# Nanobody replacements at the CinA3 interface

The target is CinA3 from Alphaproteobacteria, possibly a single domain of it: MTDTTLIRLCDAADLAEGEVLKIEIDGRKPLAATLVDGVVHVFDDTCPHAEESLSKGWVEDGRVVCPVHFAEFDLADGSVHNAPAGCGKLRAYAAELRDGAVFASLG

The starting design is a 118-residue nanobody: QVQLVESGGGLVQAGGSLRLSCAASGSGIIILIYGWYRQAPGKQRDFLAVILYDGSAEYADSVKGRFTISRDNAKNTAYLQMNSLKVEDTAVYYCAADSESYPKRRYWGQGTQVTVSS

Predicted complex (target, then binder):
């Protein structure tokens, strides 16, 4: 983390296990959040390969799957798996649940 | 429910070719994307190719130039043409699909064995 400031993104109650929620933030590209086994994950909503919203995808085996080319990105670090050639890494953000909400460091 | 059935696997000599098929079925289905994967003994399942509804396709670097994915939307079927086969291509080959008409998830076939002998 290069920024100690956490930004409130959404209510924890808006997350369903294994579903990807799109989060709009003024002045930034959208983010996405998911809850898997009690752990919140926050990452860029835009798939680095096809520029498609990852909120249209799903979570399998600790990875978010883009529905356009089935590219897989590890939720822990954004590393790319099983993707077409030239697919870049997905940016993931440090995140936590606090006081019933999802917070992330966006810096 | 989307059901996927792979076929066309078998025994082939190195340097040979095979064509795999993946037939999709389900009430009112529209398949958005097909994918082909393989899993060799003791290895993780590896991506090979995907094809979108409009016929555009993308490939893993390891098979580019040797494998060609195609689809026939009228038949709800995808194909994988595999040329210049090597012993290292020996694996169970799986079809995957996503469908507009059903809950968002990747549906999988049961796989077809391809064995390449030297």

The site combines the target's strand residues Trp58, Glu60, Phe70 and Glu72 with loops bearing His49, His69 and Asn82 to Ala85, and with helical Lys56. Numbering is sequential along each chain and follows no antibody scheme. All structures and binding outcomes are computational predictions, and none has been measured. Each trial modifies the best design so far and is compared with it.

## 1. p.Gly35Ala/p.Arg106Gln

This pair is computed to be strongly unfavorable, and the starting design stays. No reliable binding pose emerges. In the parent, CDR3 Arg106 lies against the target's Trp58 and Phe70 and forms salt bridges with its Glu60 and Glu72, which neutral glutamine cannot do. Alanine also adds a methyl where CDR1 Gly35 grazes target Phe70, so either replacement could be responsible.

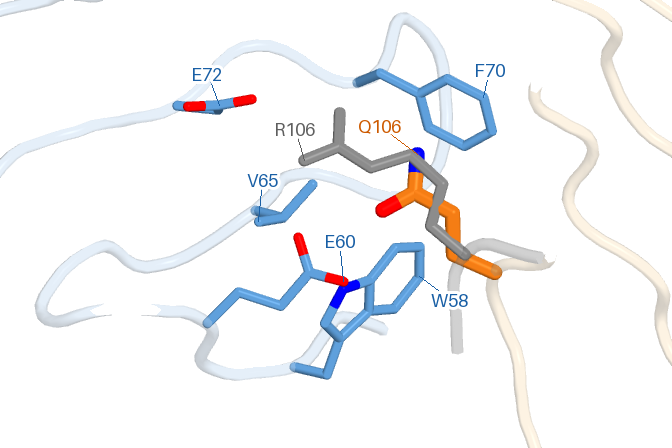
p.Arg106Gln overlaid on the earlier pose near target Trp58, Glu60, Phe70 and Glu72, with the old side chain gray, the new one orange and target residues blue. Only one of the repeated predictions is pictured each time, with dashes for its possible hydrogen bonds; only those that persist from model to model count as bonds in the text.

## 2. p.Ile29Val/p.Tyr102Asp

The computed effect is favorable, and both replacements are carried forward. Neither CDR1 position 29 nor CDR3 position 102 contacts the target consistently, before or after, and binder Asp98 loses its packing against target Trp58. The contacts do not explain the gain.

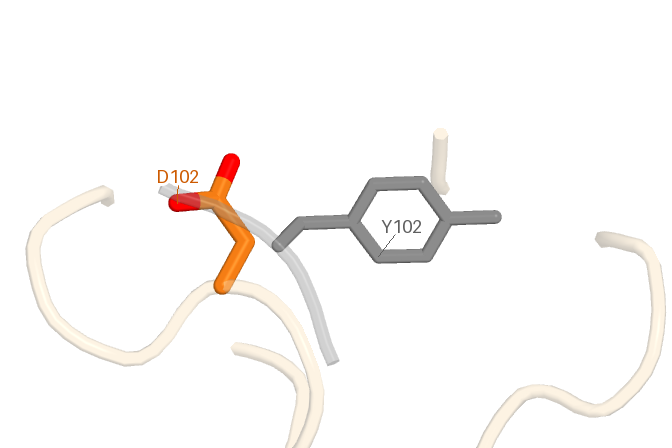
p.Tyr102Asp, with no target residue near enough to draw.

## 3. p.Pro103Thr/p.Arg105Tyr

These CDR3 replacements are computed to be highly unfavorable and are dropped. Pro103 only brushes the target's Trp58 and Pro67, and Arg105 its Trp58, yet the variant cannot be placed with confidence. Losing proline's rigidity or exchanging a charge for a ring might disturb the loop.

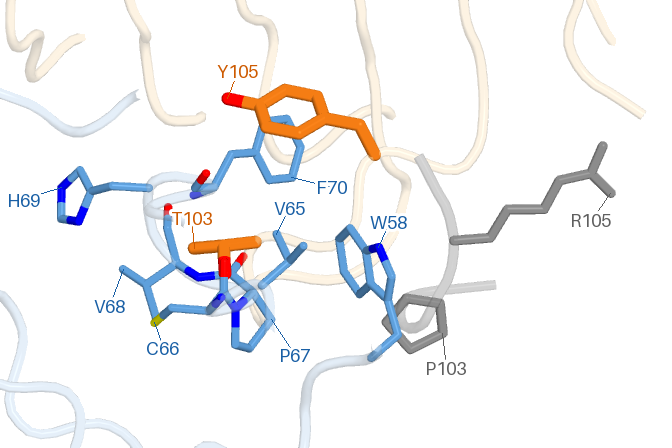
p.Pro103Thr/p.Arg105Tyr overlaid on the earlier pose near target Trp58, Pro67 and Phe70.

## 4. p.Leu52Arg/p.Pro103Leu/p.Arg106Ile

The combination is computed to be very unfavorable, with no dependable pose, and is discarded. It puts a charge where CDR2 Leu52 rests on target His69, removes the CDR3 proline and gives up the salt bridges of Arg106. Their contributions cannot be separated.

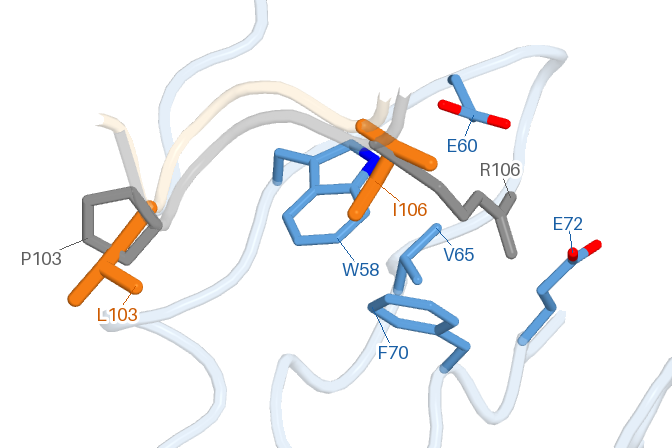
p.Arg106Ile and p.Pro103Leu overlaid on the earlier pose near target Trp58, Glu60, Phe70 and Glu72.

## 5. p.Ile33Asn/p.Glu58Thr

The result is computed to be unfavorable, so neither replacement is kept. CDR1 Ile33 packs against the target's Val68 and Phe70; asparagine keeps Phe70 and trades Val68 for a hydrogen bond to the backbone of target Pro67. In CDR2, the shorter Thr58 still meets target Pro84 but loses glutamate's hydrogen bonds to target His49 and His69, along with its packing on His69. Those losses plausibly outweigh the new bond.

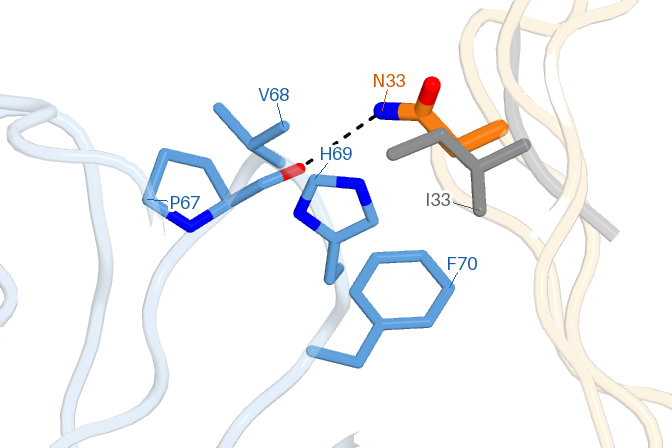
p.Ile33Asn beside target Pro67, Val68, His69 and Phe70.

## 6. p.Leu52Ser/p.Arg106Ser

Installing two serines is computed to be sharply unfavorable, leaving the best design so far in place. The pose becomes uncertain. Serine is probably too short to replace either Leu52 against target His69 or Arg106 across the target's aromatic rings and glutamates.

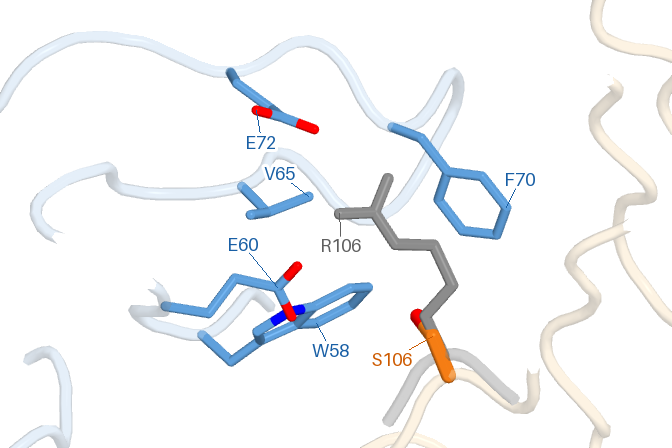
p.Arg106Ser overlaid on the earlier pose near target Trp58, Glu60, Phe70 and Glu72.

## 7. p.Ile33Val/p.Pro103Thr

This variant is computed to be favorable and becomes the best design so far. Val33, one carbon smaller, keeps the packing against target Phe70 but not Val68. Thr103 remains peripheral, skimming target Lys56 as well as Trp58 and Pro67. These small shifts offer no clear reason for the gain. Threonine's acceptance here does cast suspicion on Tyr105 in trial 3, although the backgrounds differ.

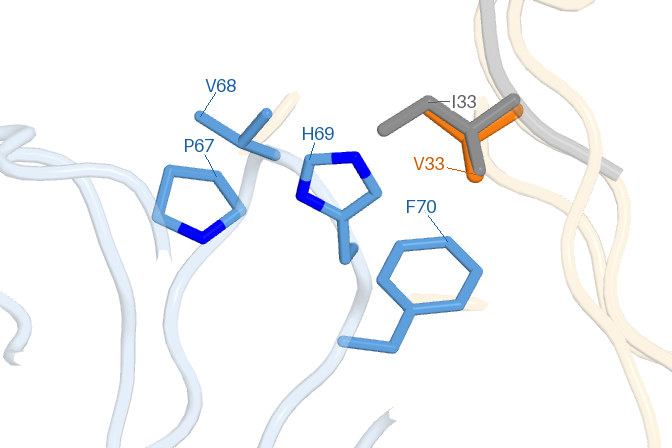
p.Ile33Val beside target Pro67, Val68, His69 and Phe70.

## 8. p.Tyr59Gln/p.Lys104Asn/p.Arg105Leu

Together these are computed to be strongly unfavorable and are not retained. No trustworthy pose remains. In the parent, CDR3 Lys104 lies along target Lys56 and hydrogen-bonds to the backbone of target Ser55, a reach asparagine may lack. Replacing its neighbor Arg105 removes a second positive charge. CDR2 Tyr59 bonds to target Ala85 backbone to backbone, so any effect of glutamine there is probably indirect.

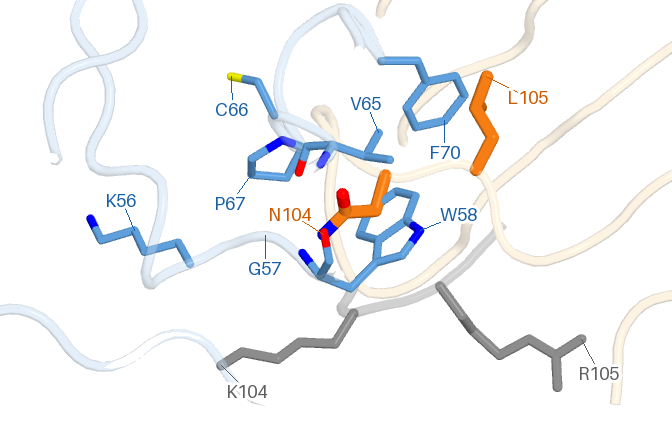
p.Lys104Asn/p.Arg105Leu overlaid on the earlier pose near target Lys56, Trp58 and Pro67.

## 9. p.Val33Tyr/p.Ala97Leu/p.Thr103Ala

A large unfavorable effect is computed, and the variant is set aside without a credible pose. Val33 packs on target Phe70 and CDR3 Ala97 just reaches it, so enlarging both may crowd that ring. The loss of Thr103's light contacts could also contribute.

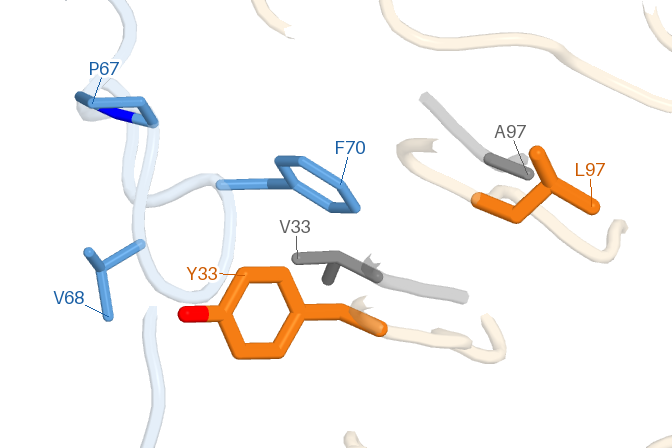
p.Val33Tyr/p.Ala97Leu beside target Pro67, Val68 and Phe70.

## 10. p.Val33Leu/p.Glu58Ser/p.Ala96Leu

This set is computed to be highly unfavorable, yields no reliable pose and is dropped. Leucines add bulk at binder positions 33 and 96, both next to target Phe70. Serine, like threonine before it, is likely too short to reproduce Glu58's bonds to the target's two histidines.

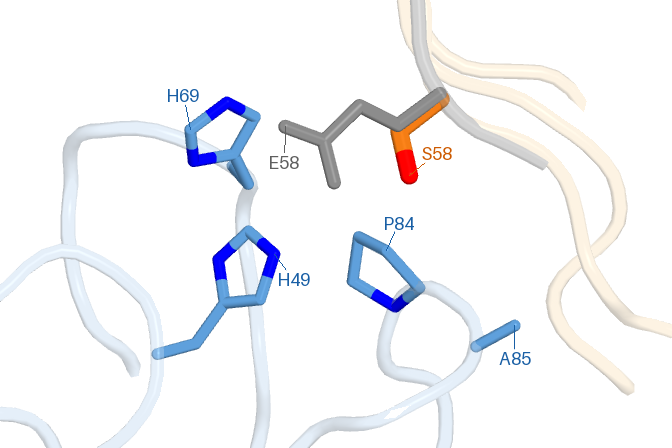
p.Glu58Ser overlaid on the earlier pose near target His49, His69, Pro84 and Ala85.

## 11. p.Val33Phe/p.Gly35Glu

The CDR1 pair is computed to be very unfavorable and goes no further. Both parent residues are small and adjoin target Phe70. A ring at 33 may not fit, and glutamate at 35 could bury a charge beside a nonpolar surface, but the pose is too uncertain to tell.

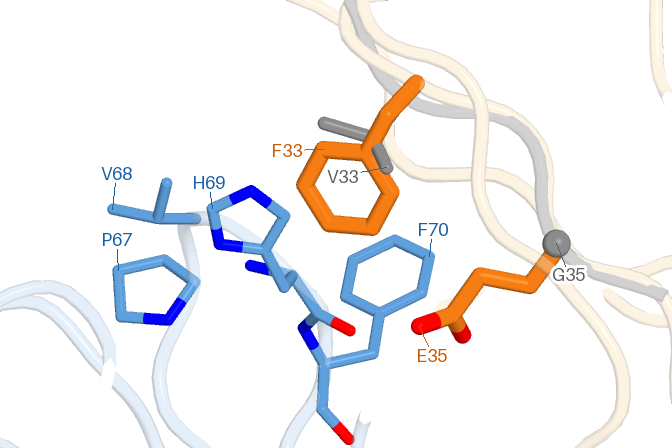
p.Val33Phe/p.Gly35Glu overlaid on the earlier pose near target Val68, His69 and Phe70.

## 12. p.Tyr59Phe/p.Arg106Trp

Here the computed outcome is sharply unfavorable, with no convincing pose, and the best design so far stands. Phenylalanine retains the backbone atoms through which Tyr59 binds target Ala85, making position 106 the likelier cause. Tryptophan could in principle stack with target Trp58 and Phe70, but offers no charge to Glu60 and Glu72.

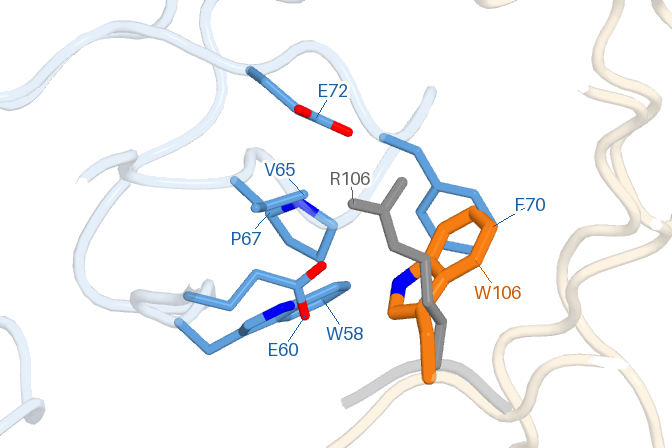
p.Arg106Trp overlaid on the earlier pose near target Trp58, Glu60, Phe70 and Glu72.

## 13. p.Ala97Met/p.Arg106Leu

Both replacements are discarded after a strongly unfavorable computed result. The variant has no well-defined pose. Leucine offers nonpolar surface without Arg106's salt bridges, while methionine lengthens a side chain that already grazes target Phe70.

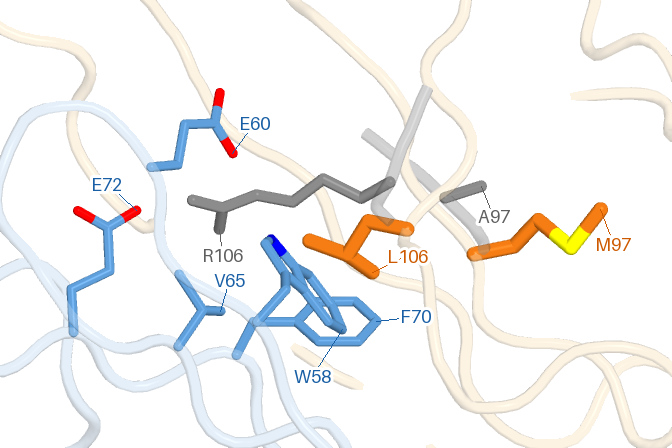
p.Arg106Leu and p.Ala97Met near target Trp58, Glu60, Phe70 and Glu72.

## 14. p.Val33Thr/p.Asp98Gly/p.Thr103Pro

The three are computed to be favorable, and all are carried forward. Threonine, similar in shape to valine, keeps the packing on target Phe70 and adds a hydrogen bond to the backbone of target Val68. Binder Leu52 gains packing on Val68 too. Gly98 only skims Phe70, where aspartate packed against it, and the restored Pro103 keeps threonine's light contacts. The new bond may help, as may removing a carboxylate beside the ring, but neither is tested alone.

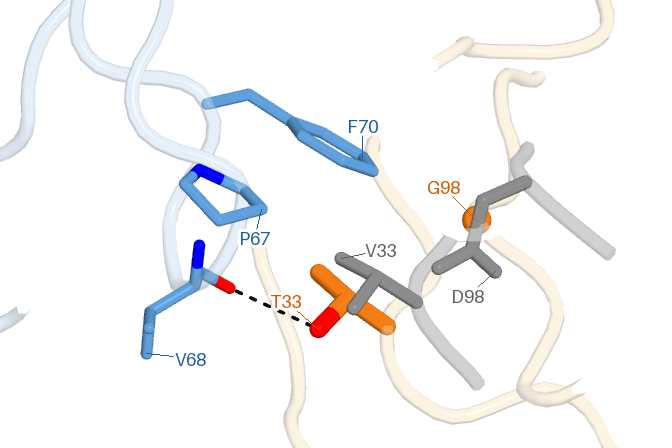
p.Val33Thr/p.Asp98Gly beside target Pro67, Val68 and Phe70.

## 15. p.Thr33Val/p.Ala96Leu/p.Arg106Thr

This combination is computed to be highly unfavorable, lacks a dependable pose and is not adopted. Valine removes the hydroxyl available to target Val68, but it is tolerated in earlier designs. Crowding of target Phe70 by Leu96 or loss of the Arg106 salt bridges seems more likely to explain so large a drop.

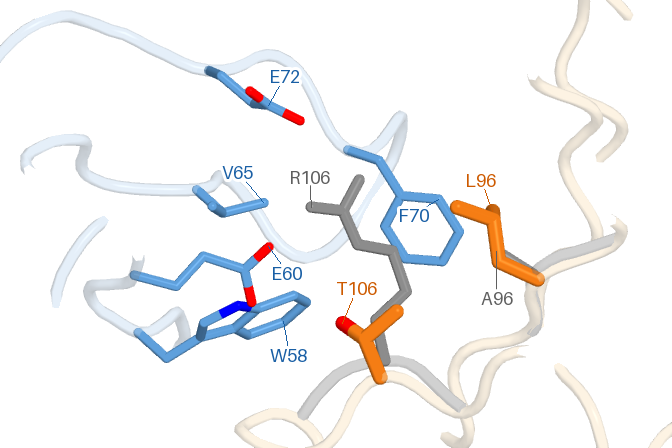
p.Arg106Thr and p.Ala96Leu overlaid on the earlier pose near target Trp58, Glu60, Phe70 and Glu72.

## 16. p.Leu52Tyr/p.Arg106Tyr

The double tyrosine is computed to be very unfavorable and is dropped. Its placement is unresolved. The ring may be too large where Leu52 fits against target Val68 and His69, and a hydroxyl at 106 cannot match arginine's charge pairing.

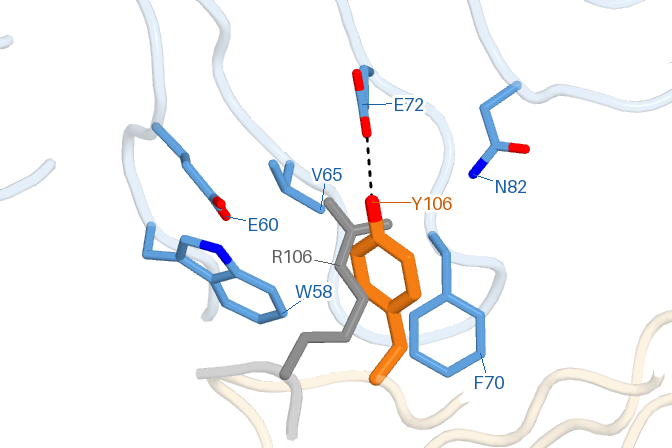
p.Arg106Tyr near target Trp58, Glu60, Phe70 and Glu72.

## 17. p.Thr33Pro/p.Arg106Ala

The pair is computed to be strongly unfavorable and is not kept. A pose persists, with Pro33 on target Phe70 and Ala106 on target Trp58 and Phe70. However, the hydrogen bond to target Val68 and both salt bridges disappear, and binder Glu58 no longer packs on target His69. Contact with the aromatic rings alone appears insufficient.

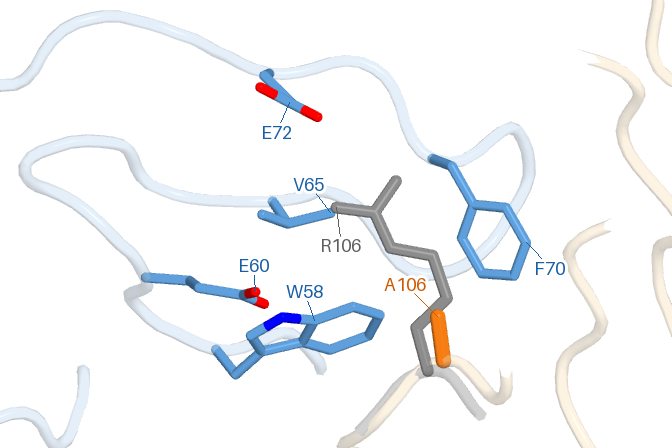
p.Arg106Ala beside target Trp58, Glu60, Phe70 and Glu72.

## The resulting design and what CinA3 asks of a binder

The best design overall comes from trial 14 and differs from the start by p.Ile29Val/p.Ile33Thr/p.Asp98Gly/p.Tyr102Asp. It is computed to be far more favorable than the start, with a confidently predicted interface.

Its sequence is: QVQLVESGGGLVQAGGSLRLSCAASGSGVIILTYGWYRQAPGKQRDFLAVILYDGSAEYADSVKGRFTISRDNAKNTAYLQMNSLKVEDTAVYYCAAGSESDPKRRYWGQGTQVTVSS

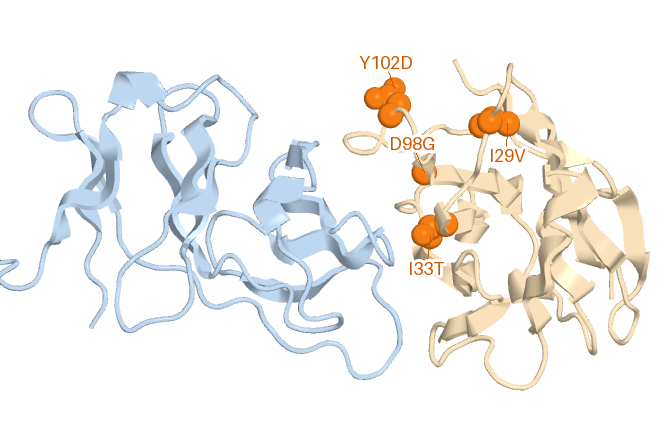
The final complex, with the target pale blue, the binder pale orange and side chains that differ from the start as orange spheres.

The predictions favor arginine at binder position 106, long enough to lie across target Trp58 and Phe70 and charged to pair with Glu60 and Glu72. Every variant lacking it fares much worse, though each also carries another replacement. They likewise favor keeping Glu58 for the target's His49 and His69, nonpolar Val50 and Leu52 against His69, and the long Lys104 beside target Ser55 and Lys56.

At binder position 33 they favor a compact, branched side chain on target Phe70, with threonine also bonding to the Val68 backbone. Framework Arg45 and Phe47 make backbone hydrogen bonds with target Asn82, and Phe47 packs along Asn82 to Pro84, while Tyr59 pairs with the backbone of target Ala85. The two framework positions are never varied, so their tolerance is unknown.

As inferences from combined replacements, the predictions argue against aromatic rings at binder position 33, added bulk at 35, 96 and 97 around target Phe70, shortening Glu58, and giving up the positive charge at 106.